Side-chain substitutions in a nanobody against a Nitrosotenuis zinc ribbon protein

An exposed β-sheet poses a mixed chemical problem: a binder must cover nonpolar side chains while providing for the amides, charges and backbone groups that lie among them. The site examined here, on the ChsH2 rubredoxin-like zinc ribbon domain-containing protein from Nitrosotenuis, was of this kind. All structures and outcomes described were computed, and none was measured.

The target sequence was: MRFEDELKKGSFIVGRCPKCHITVWPPSDFCTKCFEKLEYSPITQPGVLIEWSSKEGKVFGIVEFEQTVRVIGALAGSPSFNVGQKMIIQECGYENSPIFLFYPDSS

The starting nanobody, of 120 residues, was: QVQLVESGGGLVQPGGSLRLSCAASGFTFSRRTMSWVRQAPGEGFEWVSSIGRFGRIIDGDSAKGRFTTSRDDAKNTLYLQMSNLQPEDTGVYYCATVNFSIFDGATYSWGQGTQVTVSS

Structure prediction before any mutation:
Amino acid sequence: MRFEDELKKGSFIVGRCPKCHITVWPPSDFCTKCFEKLEYSPITQPGVLIEWSSKEGKVFGIVEFEQTVRVIGALAGSPSFNVGQKMIIQECGYENSPIFLFYPDSS
Amino acid sequence: QVQLVESGGGLVQPGGSLRLSCAASGFTFSRRTMSWVRQAPGEGFEWVSSIGRFGRIIDGDSAKGRFTTSRDDAKNTLYLQMSNLQPEDTGVYYCATVNFSIFDGATYSWGQGTQVTVSS
């Protein structure tokens, strides 16, 4: 399973070790800790905003999923953001690199 | 060039319904996240809802339970079905499209807006 192709389809897939229970992204075939074969599945829970910045109207943030996977993306849906708030993926993709658009989780 | 033209606004009594439309051109509509944003008189912009290219909808607080966002990619049209309208929903409703990248973040293109007035 190629994670780039899944991102192009709007799916954020991570590797999960059935033995060590760590989450690996970008996913590899085998666990980086114990070499067990990874199981792939999508992120299903909101992420947590770790930091954000706004410069010249461009708003970016780092969002952490499953306490270990940090990704950078564009932030939208609010004029400002709070570190620690929950964020969800509105859209993702892959061009030359992973790209993400995050909105606040107001569930 | 991106063009977004909103329509369907008007005067409605409290509790009433309206359906807004946004006709889009000048970009590949089916590949873009689309959004509704509103501005009440004398206030800032409030995000109403957004819908991604695969149909994922994220509603703002004002839309939950009352407004339904949809898109018709074959017609390059975004819709907002509003129900149980109240005076605080009065404002100009804008259609927006979002472009995002690792370099530029989220950027928006806006329509001219359509006026919604809820008054008895």
């Amino acid at each position: 399973m190629r994670f780039e192709d899944e991102l192009k389809k709007g799916s954020f897939i991570v590797g999960r070790c059935p033995k060590c229970h760590i989450t690996v992204w970008p996913p590899s075939d085998f666990c980086t800790k114990c070499f067990e074969k990874l199981e792939y599945s999508p992120i299903t829970q909101p992420g947590v905003l770790i930091e954000w910045s706004s410069k010249e109207g461009k708003v970016f943030g780092i969002v952490e999923f499953e306490q270990t996977v940090r990704v950078i993306g564009a932030l939208a849906g609010s004029p400002s953001f709070n570190v620690g708030q929950k964020m969800i993926i509105q859209e993702c993709g892959y061009e030359n690199s992973p790209i993400f658009l995050f909105y606040p989780d107001s569930s | 060039q991106v063009q977004l033209v909103e329509s369907g606004g008007g005067l409605v009594q409290p509790g009433g319904s309206l359906r807004l439309s946004c006709a889009a051109s000048g970009f590949t509509f089916s590949r873009r996240t689309m959004s509704w944003v509103r501005q009440a008189p004398g206030e800032g912009f409030e995000w109403v809802s957004s819908i991604g290219r695969f149909g994922r909808i994220i509603d703002g607080d004002s839309a939950k339970g009352r407004f339904t966002t949809s898109r018709d990619d074959a017609k390059n049209t975004l819709y907002l079905q509003m129900s149980n309208l109240q005076p605080e929903d009065t404002g100009v409703y804008y259609c927006a499209t979002v472009n995002f990248s690792i370099f530029d973040g989220a950027t928006y293109s806006w329509g001219q807006g359509t006026q919604v007035t809820v008054s008895s």

Residues were numbered sequentially along each chain, not by an antibody scheme. Each trial altered the nanobody and was compared with the reference, the best design up to that point. CDR1, CDR2 and CDR3 denote the nanobody's variable loops.

(1) Valine 98 in CDR3, which rested against target Leu101, was changed to serine. This was predicted to be strongly deleterious, and the starting design remained the reference. The variant could not be placed reliably on the target. A small hydroxyl side chain may have removed nonpolar support for the base of the loop as well as for the leucine.

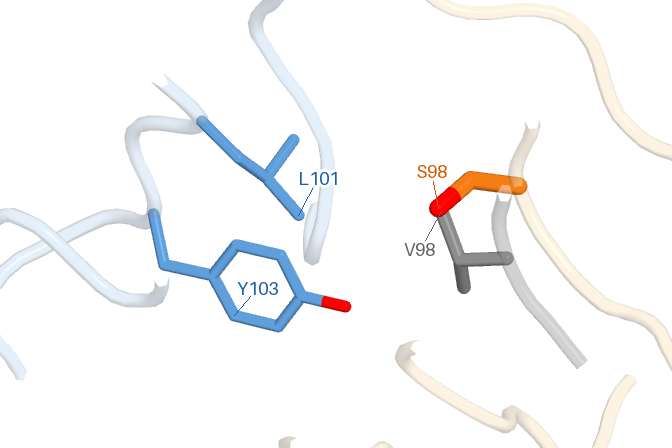
Valine 98 to serine near target Leu101 and Tyr103, with the old side chain in gray, the new one in orange and target residues in blue. In every panel, a dashed line is a polar contact in that particular model; only those that persist from model to model count as bonds in the text.

(2) Arginine 53 in CDR2 was changed to asparagine. The arginine had lain against target Glu91, forming a salt bridge with it and a hydrogen bond through its own backbone. The substitution was predicted to weaken binding and was discarded. No dependable complex emerged, perhaps because a short, neutral amide could neither extend along the glutamate nor complement its charge.

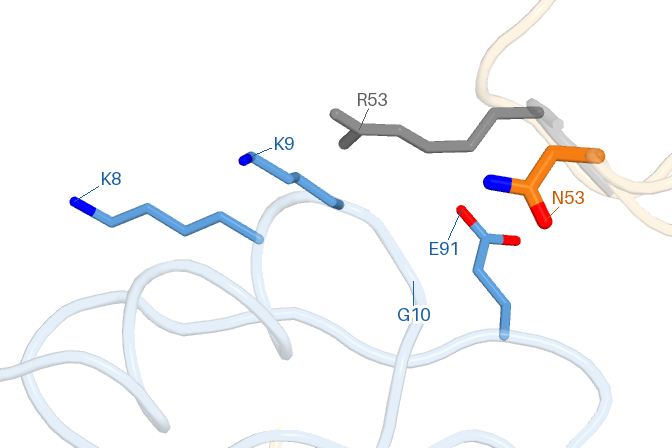
Arginine 53 to asparagine, with target Lys8, Lys9, Gly10 and Glu91.

(3) Threonine 33 to valine in CDR1 was combined with aspartate 104 to asparagine in CDR3. The threonine had contacted target Gln90 and Leu101 and hydrogen-bonded to Glu91, while the aspartate had formed a salt bridge with target Lys58. The pair was computed to be highly favorable and became the reference. Val33 lay against Gln90, Glu91 and Leu101, Asn104 only grazed target Lys58 and Phe60, and nanobody Val98 lost its contact with Leu101. A methyl group in place of a hydroxyl plausibly suited the surface beside the leucine, although neither substitution was tested alone.

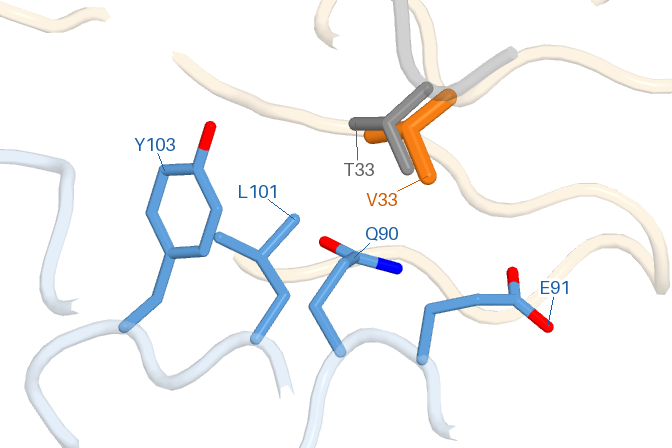
Threonine 33 to valine, with target Gln90, Glu91, Leu101 and Tyr103.

(4) Two CDR2 substitutions were made together, serine 50 to tyrosine and aspartate 59 to leucine. The serine had hydrogen-bonded to target Gln90 and lain against Tyr103, whereas the aspartate only brushed target Ser106. Predicted binding was much weaker, and the pair was rejected. The model gave no reliable arrangement of the chains. An aromatic ring may have been too large for the serine's space, but the leucine could also have contributed.

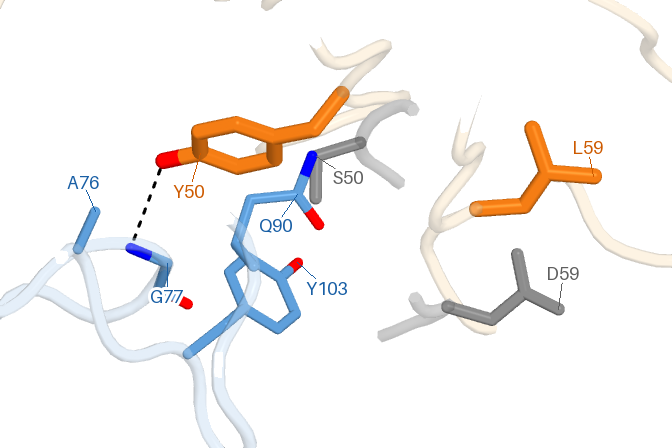
Serine 50 to tyrosine and aspartate 59 to leucine, with target Ala76, Gly77, Gln90 and Tyr103.

(5) Phenylalanine 103 in CDR3, in marginal contact with target Lys58 and Phe60, was changed to threonine. The substitution was predicted to be neutral, and the reference was retained. Threonine approached the same residues just as loosely, suggesting that the ring had contributed little to the interface.

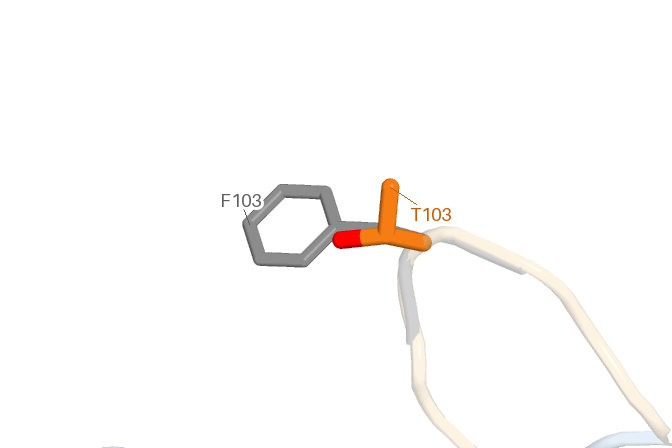
Phenylalanine 103 to threonine, with no target residue close enough to be drawn.

(6) Tyrosine 108 in CDR3, which skirted target Ala76, Gly77 and Tyr103, was changed to proline. This was computed to be strongly unfavorable and was not kept. The proline made no persistent target contact, and nanobody Lys64 left target Ser106, although nanobody Ser35 gained a hydrogen bond to Tyr103. Since the tyrosine's contacts had been slight, the cost may have come from losing a ring that supported the loop or from proline's constraint on the backbone.

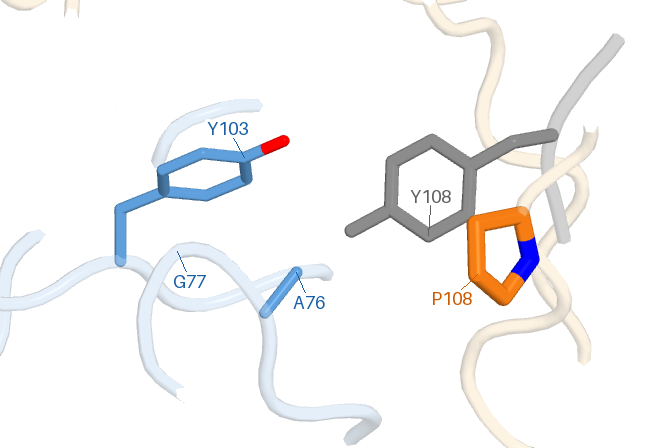
Tyrosine 108 to proline, with target Ala76, Gly77 and Tyr103.

(7) Glycine 52 to asparagine in CDR2 was paired with phenylalanine 100 to histidine in CDR3. The glycine had lain at the margin of target Gln90 and Glu91, and the phenylalanine against target Glu91, Cys92, Ile99, Phe100 and Leu101. The combination was predicted to weaken binding greatly and was set aside. The complex had no trustworthy geometry. A polar imidazole may have suited that largely nonpolar patch poorly, or a side chain at position 52 may have crowded the target strand.

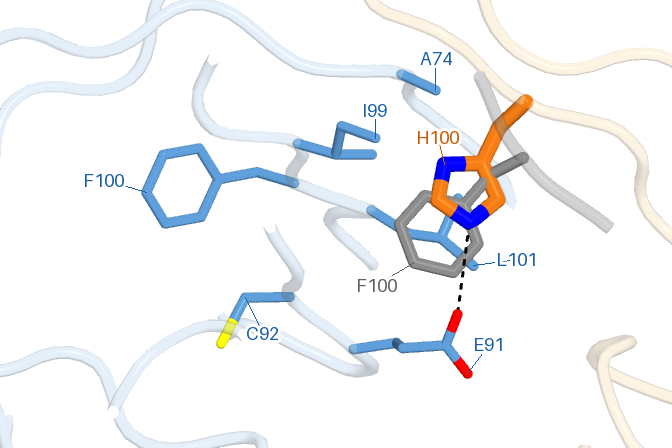
Phenylalanine 100 to histidine, with target Ala74, Glu91, Cys92, Ile99, Phe100 and Leu101.

(8) Isoleucine 51 in CDR2, which made only glancing contact with target Gln90, was changed to asparagine. The predicted effect was severely deleterious, and the reference stood. Asn51 remained marginal to Gln90, while nanobody Ser35 and Ser50 gained hydrogen bonds to target Tyr103 and nanobody Arg56 settled against Gln90. These contacts did not explain the result. Position 51 commonly faces the core of an antibody domain, where a polar amide could have unsettled CDR2.

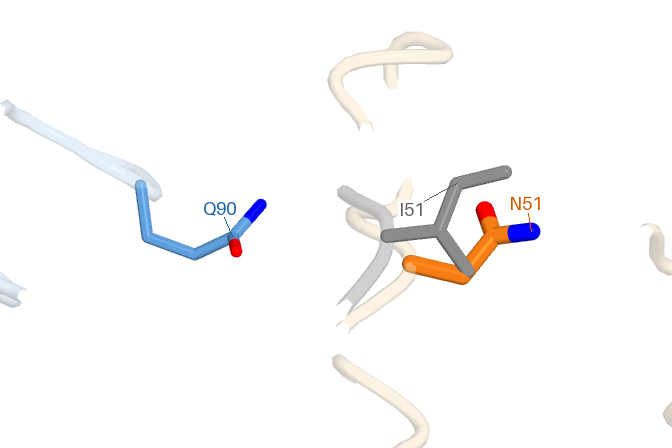
Isoleucine 51 to asparagine, with target Gln90.

(9) Isoleucine 58 in CDR2 was changed to threonine. The isoleucine had covered target Ile88, Gln90 and Tyr103. The substitution was computed to be unfavorable and was dropped. Thr58 still met Ile88 and Tyr103 and now hydrogen-bonded to Gln90, while the hydrogen bond from nanobody Ser50 moved from Gln90 to Tyr103. The new polar contact thus seemed only to replace an existing one, at the expense of nonpolar surface.

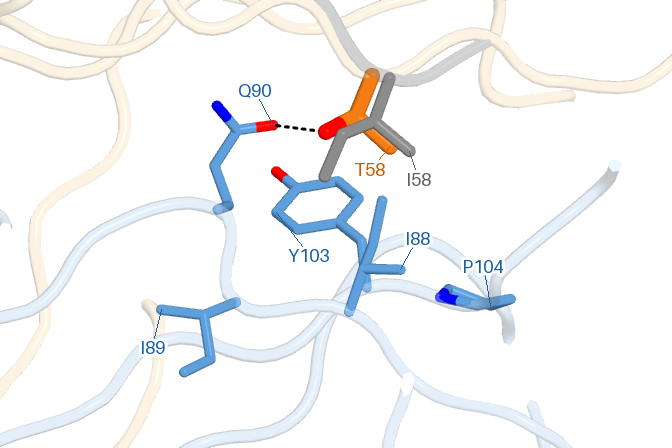
Isoleucine 58 to threonine, with target Ile88, Ile89, Gln90, Tyr103 and Pro104.

(10) Arginine 53, with its salt bridge, backbone hydrogen bond and close approach to target Glu91, was changed to lysine. Predicted binding was essentially unchanged, and arginine was kept. Lys53 preserved the backbone bond and still lay along Glu91, but formed no salt bridge. Taken with the asparagine result, this suggested that a long, basic side chain mattered more than the particular ion pair.

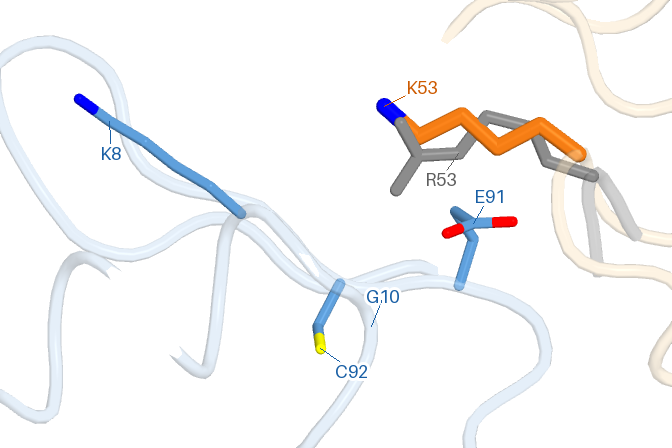
Arginine 53 to lysine, with target Lys8, Gly10, Glu91 and Cys92.

(11) Valine 33 to phenylalanine was combined with glycine 52 to isoleucine. The valine had been seated against target Gln90, Glu91 and Leu101, and the glycine had just reached Gln90 and Glu91. Together they were predicted to be highly deleterious, and neither was adopted. No credible bound structure was obtained. Both added bulk over the same stretch of strand, so crowding was a likely cause, though it could not be assigned to either.

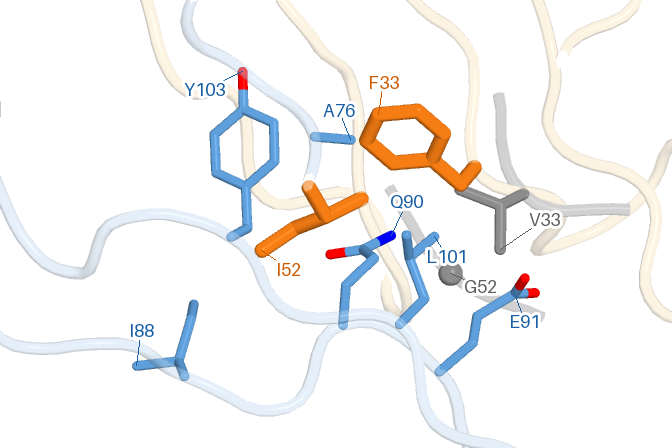
Valine 33 to phenylalanine and glycine 52 to isoleucine, with target Ala76, Ile88, Gln90, Glu91, Leu101 and Tyr103.

(12) Serine 35 in CDR1, in light contact with target Tyr103, was changed to glycine. The computed effect was neutral, leaving the reference in place. Glycine had no lasting contact with the target, and nanobody Ser50 gained a hydrogen bond to Tyr103. The hydroxyl at position 35 appeared dispensable.

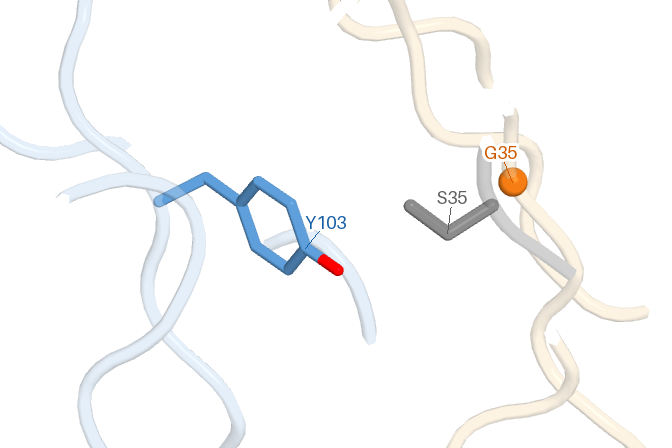
Serine 35 to glycine, with target Tyr103.

(13) Isoleucine 51 to leucine and phenylalanine 54 to serine were introduced together in CDR2. The isoleucine had grazed target Gln90, and the phenylalanine had rested on target Lys9 and Gly10. The pair was predicted to weaken binding and was not carried forward. Leu51 stayed peripheral to Gln90, while Ser54 gave up the ring's contacts and only skimmed target Glu91. That lost surface offered the simplest explanation, but altered internal packing at position 51 remained possible.

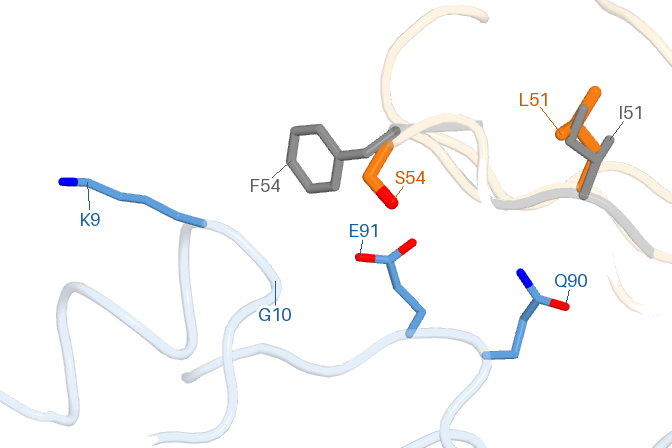
Phenylalanine 54 to serine and isoleucine 51 to leucine, with target Lys9, Gly10, Gln90 and Glu91.

(14) Arginine 56 to tryptophan in CDR2 accompanied phenylalanine 100 to histidine. The arginine had hydrogen-bonded to the backbone of target Ile89 and, through its own backbone, to Gln90. The phenylalanine had occupied the patch formed by target Glu91, Cys92, Ile99, Phe100 and Leu101. The result was computed to be very unfavorable, and the reference was unchanged. The binding mode became uncertain. Histidine had now featured in two such variants, which cast suspicion on it without isolating it, and a rigid indole may equally have disrupted the bonding to the strand.

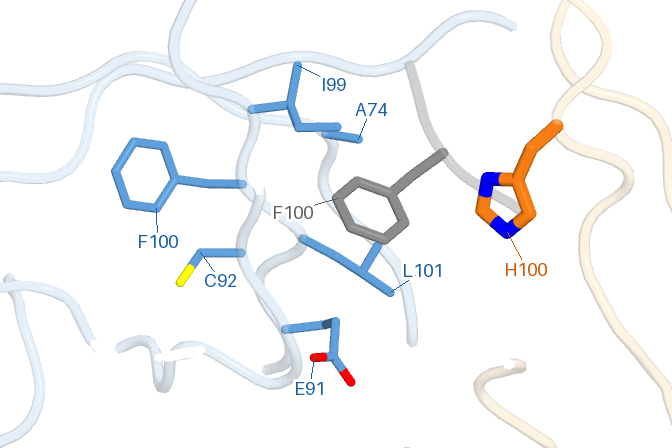
Phenylalanine 100 to histidine, laid onto the earlier design's pose, with target Ala74, Glu91, Cys92, Ile99, Phe100 and Leu101.

(15) In CDR3, serine 101 to proline was paired with tyrosine 108 to lysine. The serine had lightly touched target Phe60, and the tyrosine had bordered target Ala76, Gly77 and Tyr103. A large weakening of binding was predicted, and both were discarded. The variant found no well-defined position on the target. Proline may have distorted the loop beside nanobody Phe100, and the loss of Tyr108, shared with trial 6, may also have mattered.

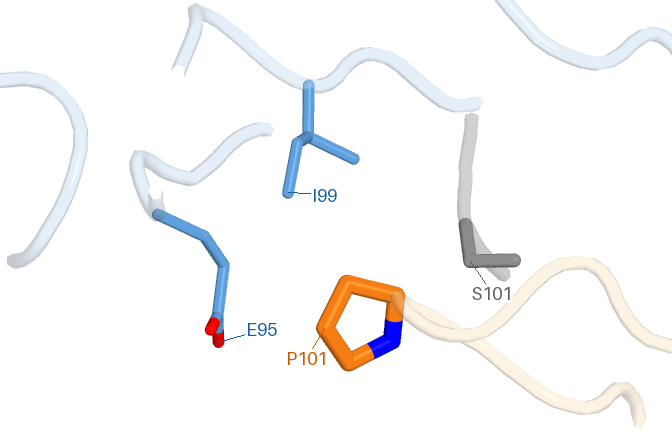
Serine 101 to proline, with target Glu95 and Ile99.

(16) Isoleucine 58, lying against target Ile88, Gln90 and Tyr103, was changed to leucine. This was predicted to be beneficial, and the variant became the reference. Leu58 met the same residues, so the contacts alone did not account for the gain. Leucine branches farther from the backbone than isoleucine or threonine, and may have fitted the surface better while keeping it nonpolar.

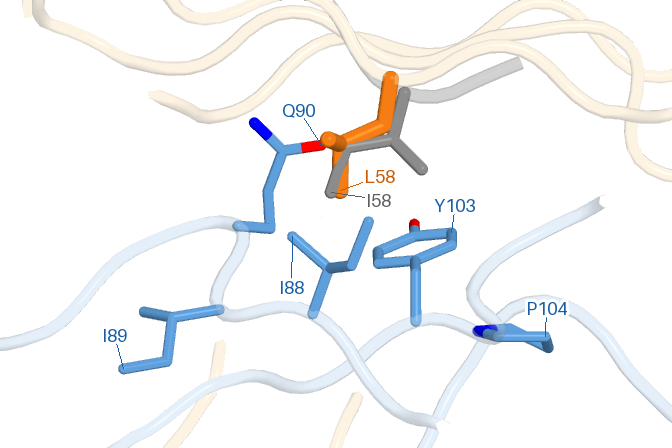
Isoleucine 58 to leucine, with target Ile88, Ile89, Gln90, Tyr103 and Pro104.

(17) Glycine 105 in CDR3, at the fringe of target Phe60 and Ala74, was changed to valine. The substitution was computed to be unfavorable and was rejected. Val105 pressed against target Lys58, nanobody Val98 regained target Leu101, and nanobody Asn104 reached target Gly73. The added contacts did not explain the decline, but a branched residue may have strained a loop conformation that glycine allowed.

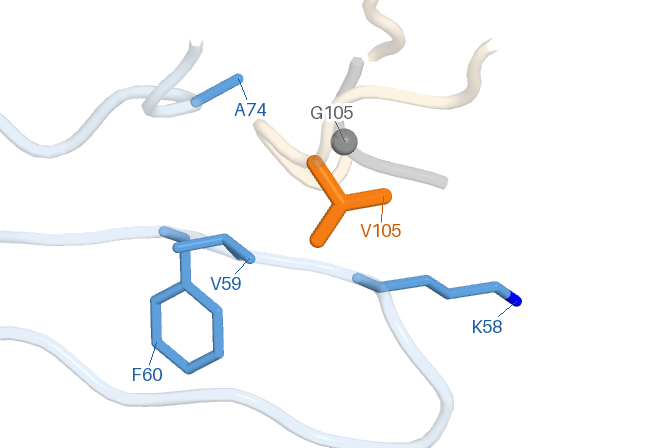
Glycine 105 to valine, with target Lys58, Val59, Phe60 and Ala74.

(18) Serine 35, still only brushing target Tyr103, was changed to aspartate. The prediction was neutral, and serine was retained. Asp35 lay against Tyr103 and hydrogen-bonded to it, but nanobody Arg53 lost its backbone-mediated bonds to target Glu91 and Cys92, and nanobody Phe54 lost target Gly10. The local gain may have been offset by these losses in CDR2.

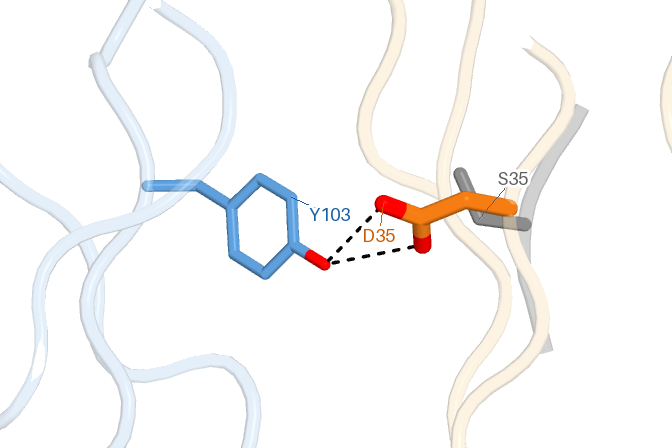
Serine 35 to aspartate, with target Tyr103.

(19) Arginine 56 to lysine was combined with asparagine 104 to aspartate, the starting residue at that position. The arginine had hydrogen-bonded to the backbone of target Ile89 and, by its own backbone, to Gln90, while the asparagine had lain loosely near target Lys58 and Phe60. The pair was predicted to strengthen binding and became the reference. Lys56 kept the arginine's bonds, and Asp104 restored the salt bridge with Lys58. Nanobody Arg53 also gained a hydrogen bond to the backbone of target Lys8, and nanobody Phe54 lost a contact with Glu91. The recovered charge pair was a plausible contributor, though its effect could not be separated from that of Lys56.

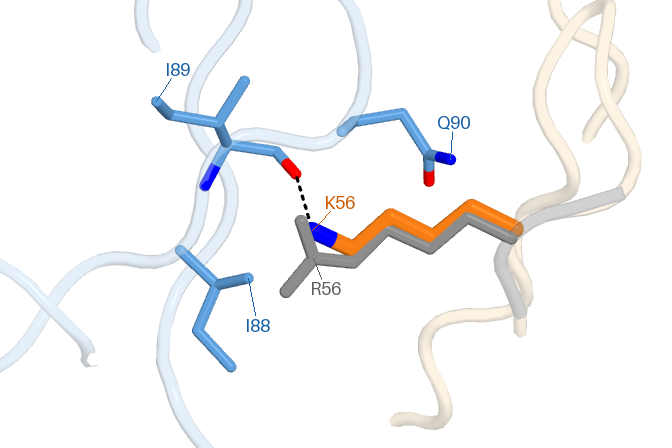
Arginine 56 to lysine, with target Ile88, Ile89 and Gln90.

The design from trial 19 was the best overall, with a confidently modelled interface and much stronger predicted binding than the start. It retained threonine 33 to valine, arginine 56 to lysine and isoleucine 58 to leucine.

Its sequence was: QVQLVESGGGLVQPGGSLRLSCAASGFTFSRRVMSWVRQAPGEGFEWVSSIGRFGKILDGDSAKGRFTTSRDDAKNTLYLQMSNLQPEDTGVYYCATVNFSIFDGATYSWGQGTQVTVSS

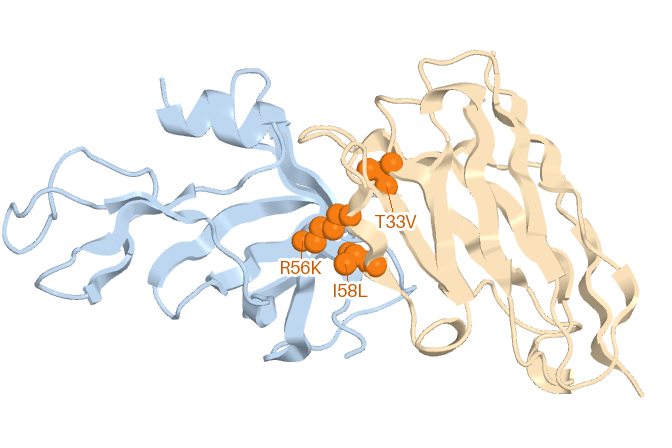
The whole final complex, with the target in pale blue, the nanobody in pale orange and the side chains that differ from the start as orange spheres.

The predictions favored a binder that covered the target strands bearing Gln90, Glu91, Leu101 and Tyr103 with closely fitted nonpolar side chains. On the nanobody, these were a compact valine at 33, leucine at 58 and phenylalanine at 100, flanked by Ile102 against target Ile99 and framework Trp47 against target Gly77, Tyr103 and Pro104. Phe54 extended the cover to target Lys9 and Gly10. The favored polar residues were a small hydroxyl at 50 for target Gln90, a long basic side chain at 53 beside target Glu91, lysine at 56 for the backbone of target Ile89, and aspartate at 104 opposite target Lys58. Nanobody positions 35 and 103 tolerated the changes tried.

The predictions disfavored polar replacements at nanobody positions 51, 58 and 98, a short amide at 53, valine at 105 and proline at 108. On the less certain evidence of paired substitutions, they also argued against added bulk at 33, 50, 52 and 56, serine at 54, histidine at 100 and proline at 101. Overall, they favored nonpolar fit and the preservation of loop-supporting residues over additional hydrogen bonds.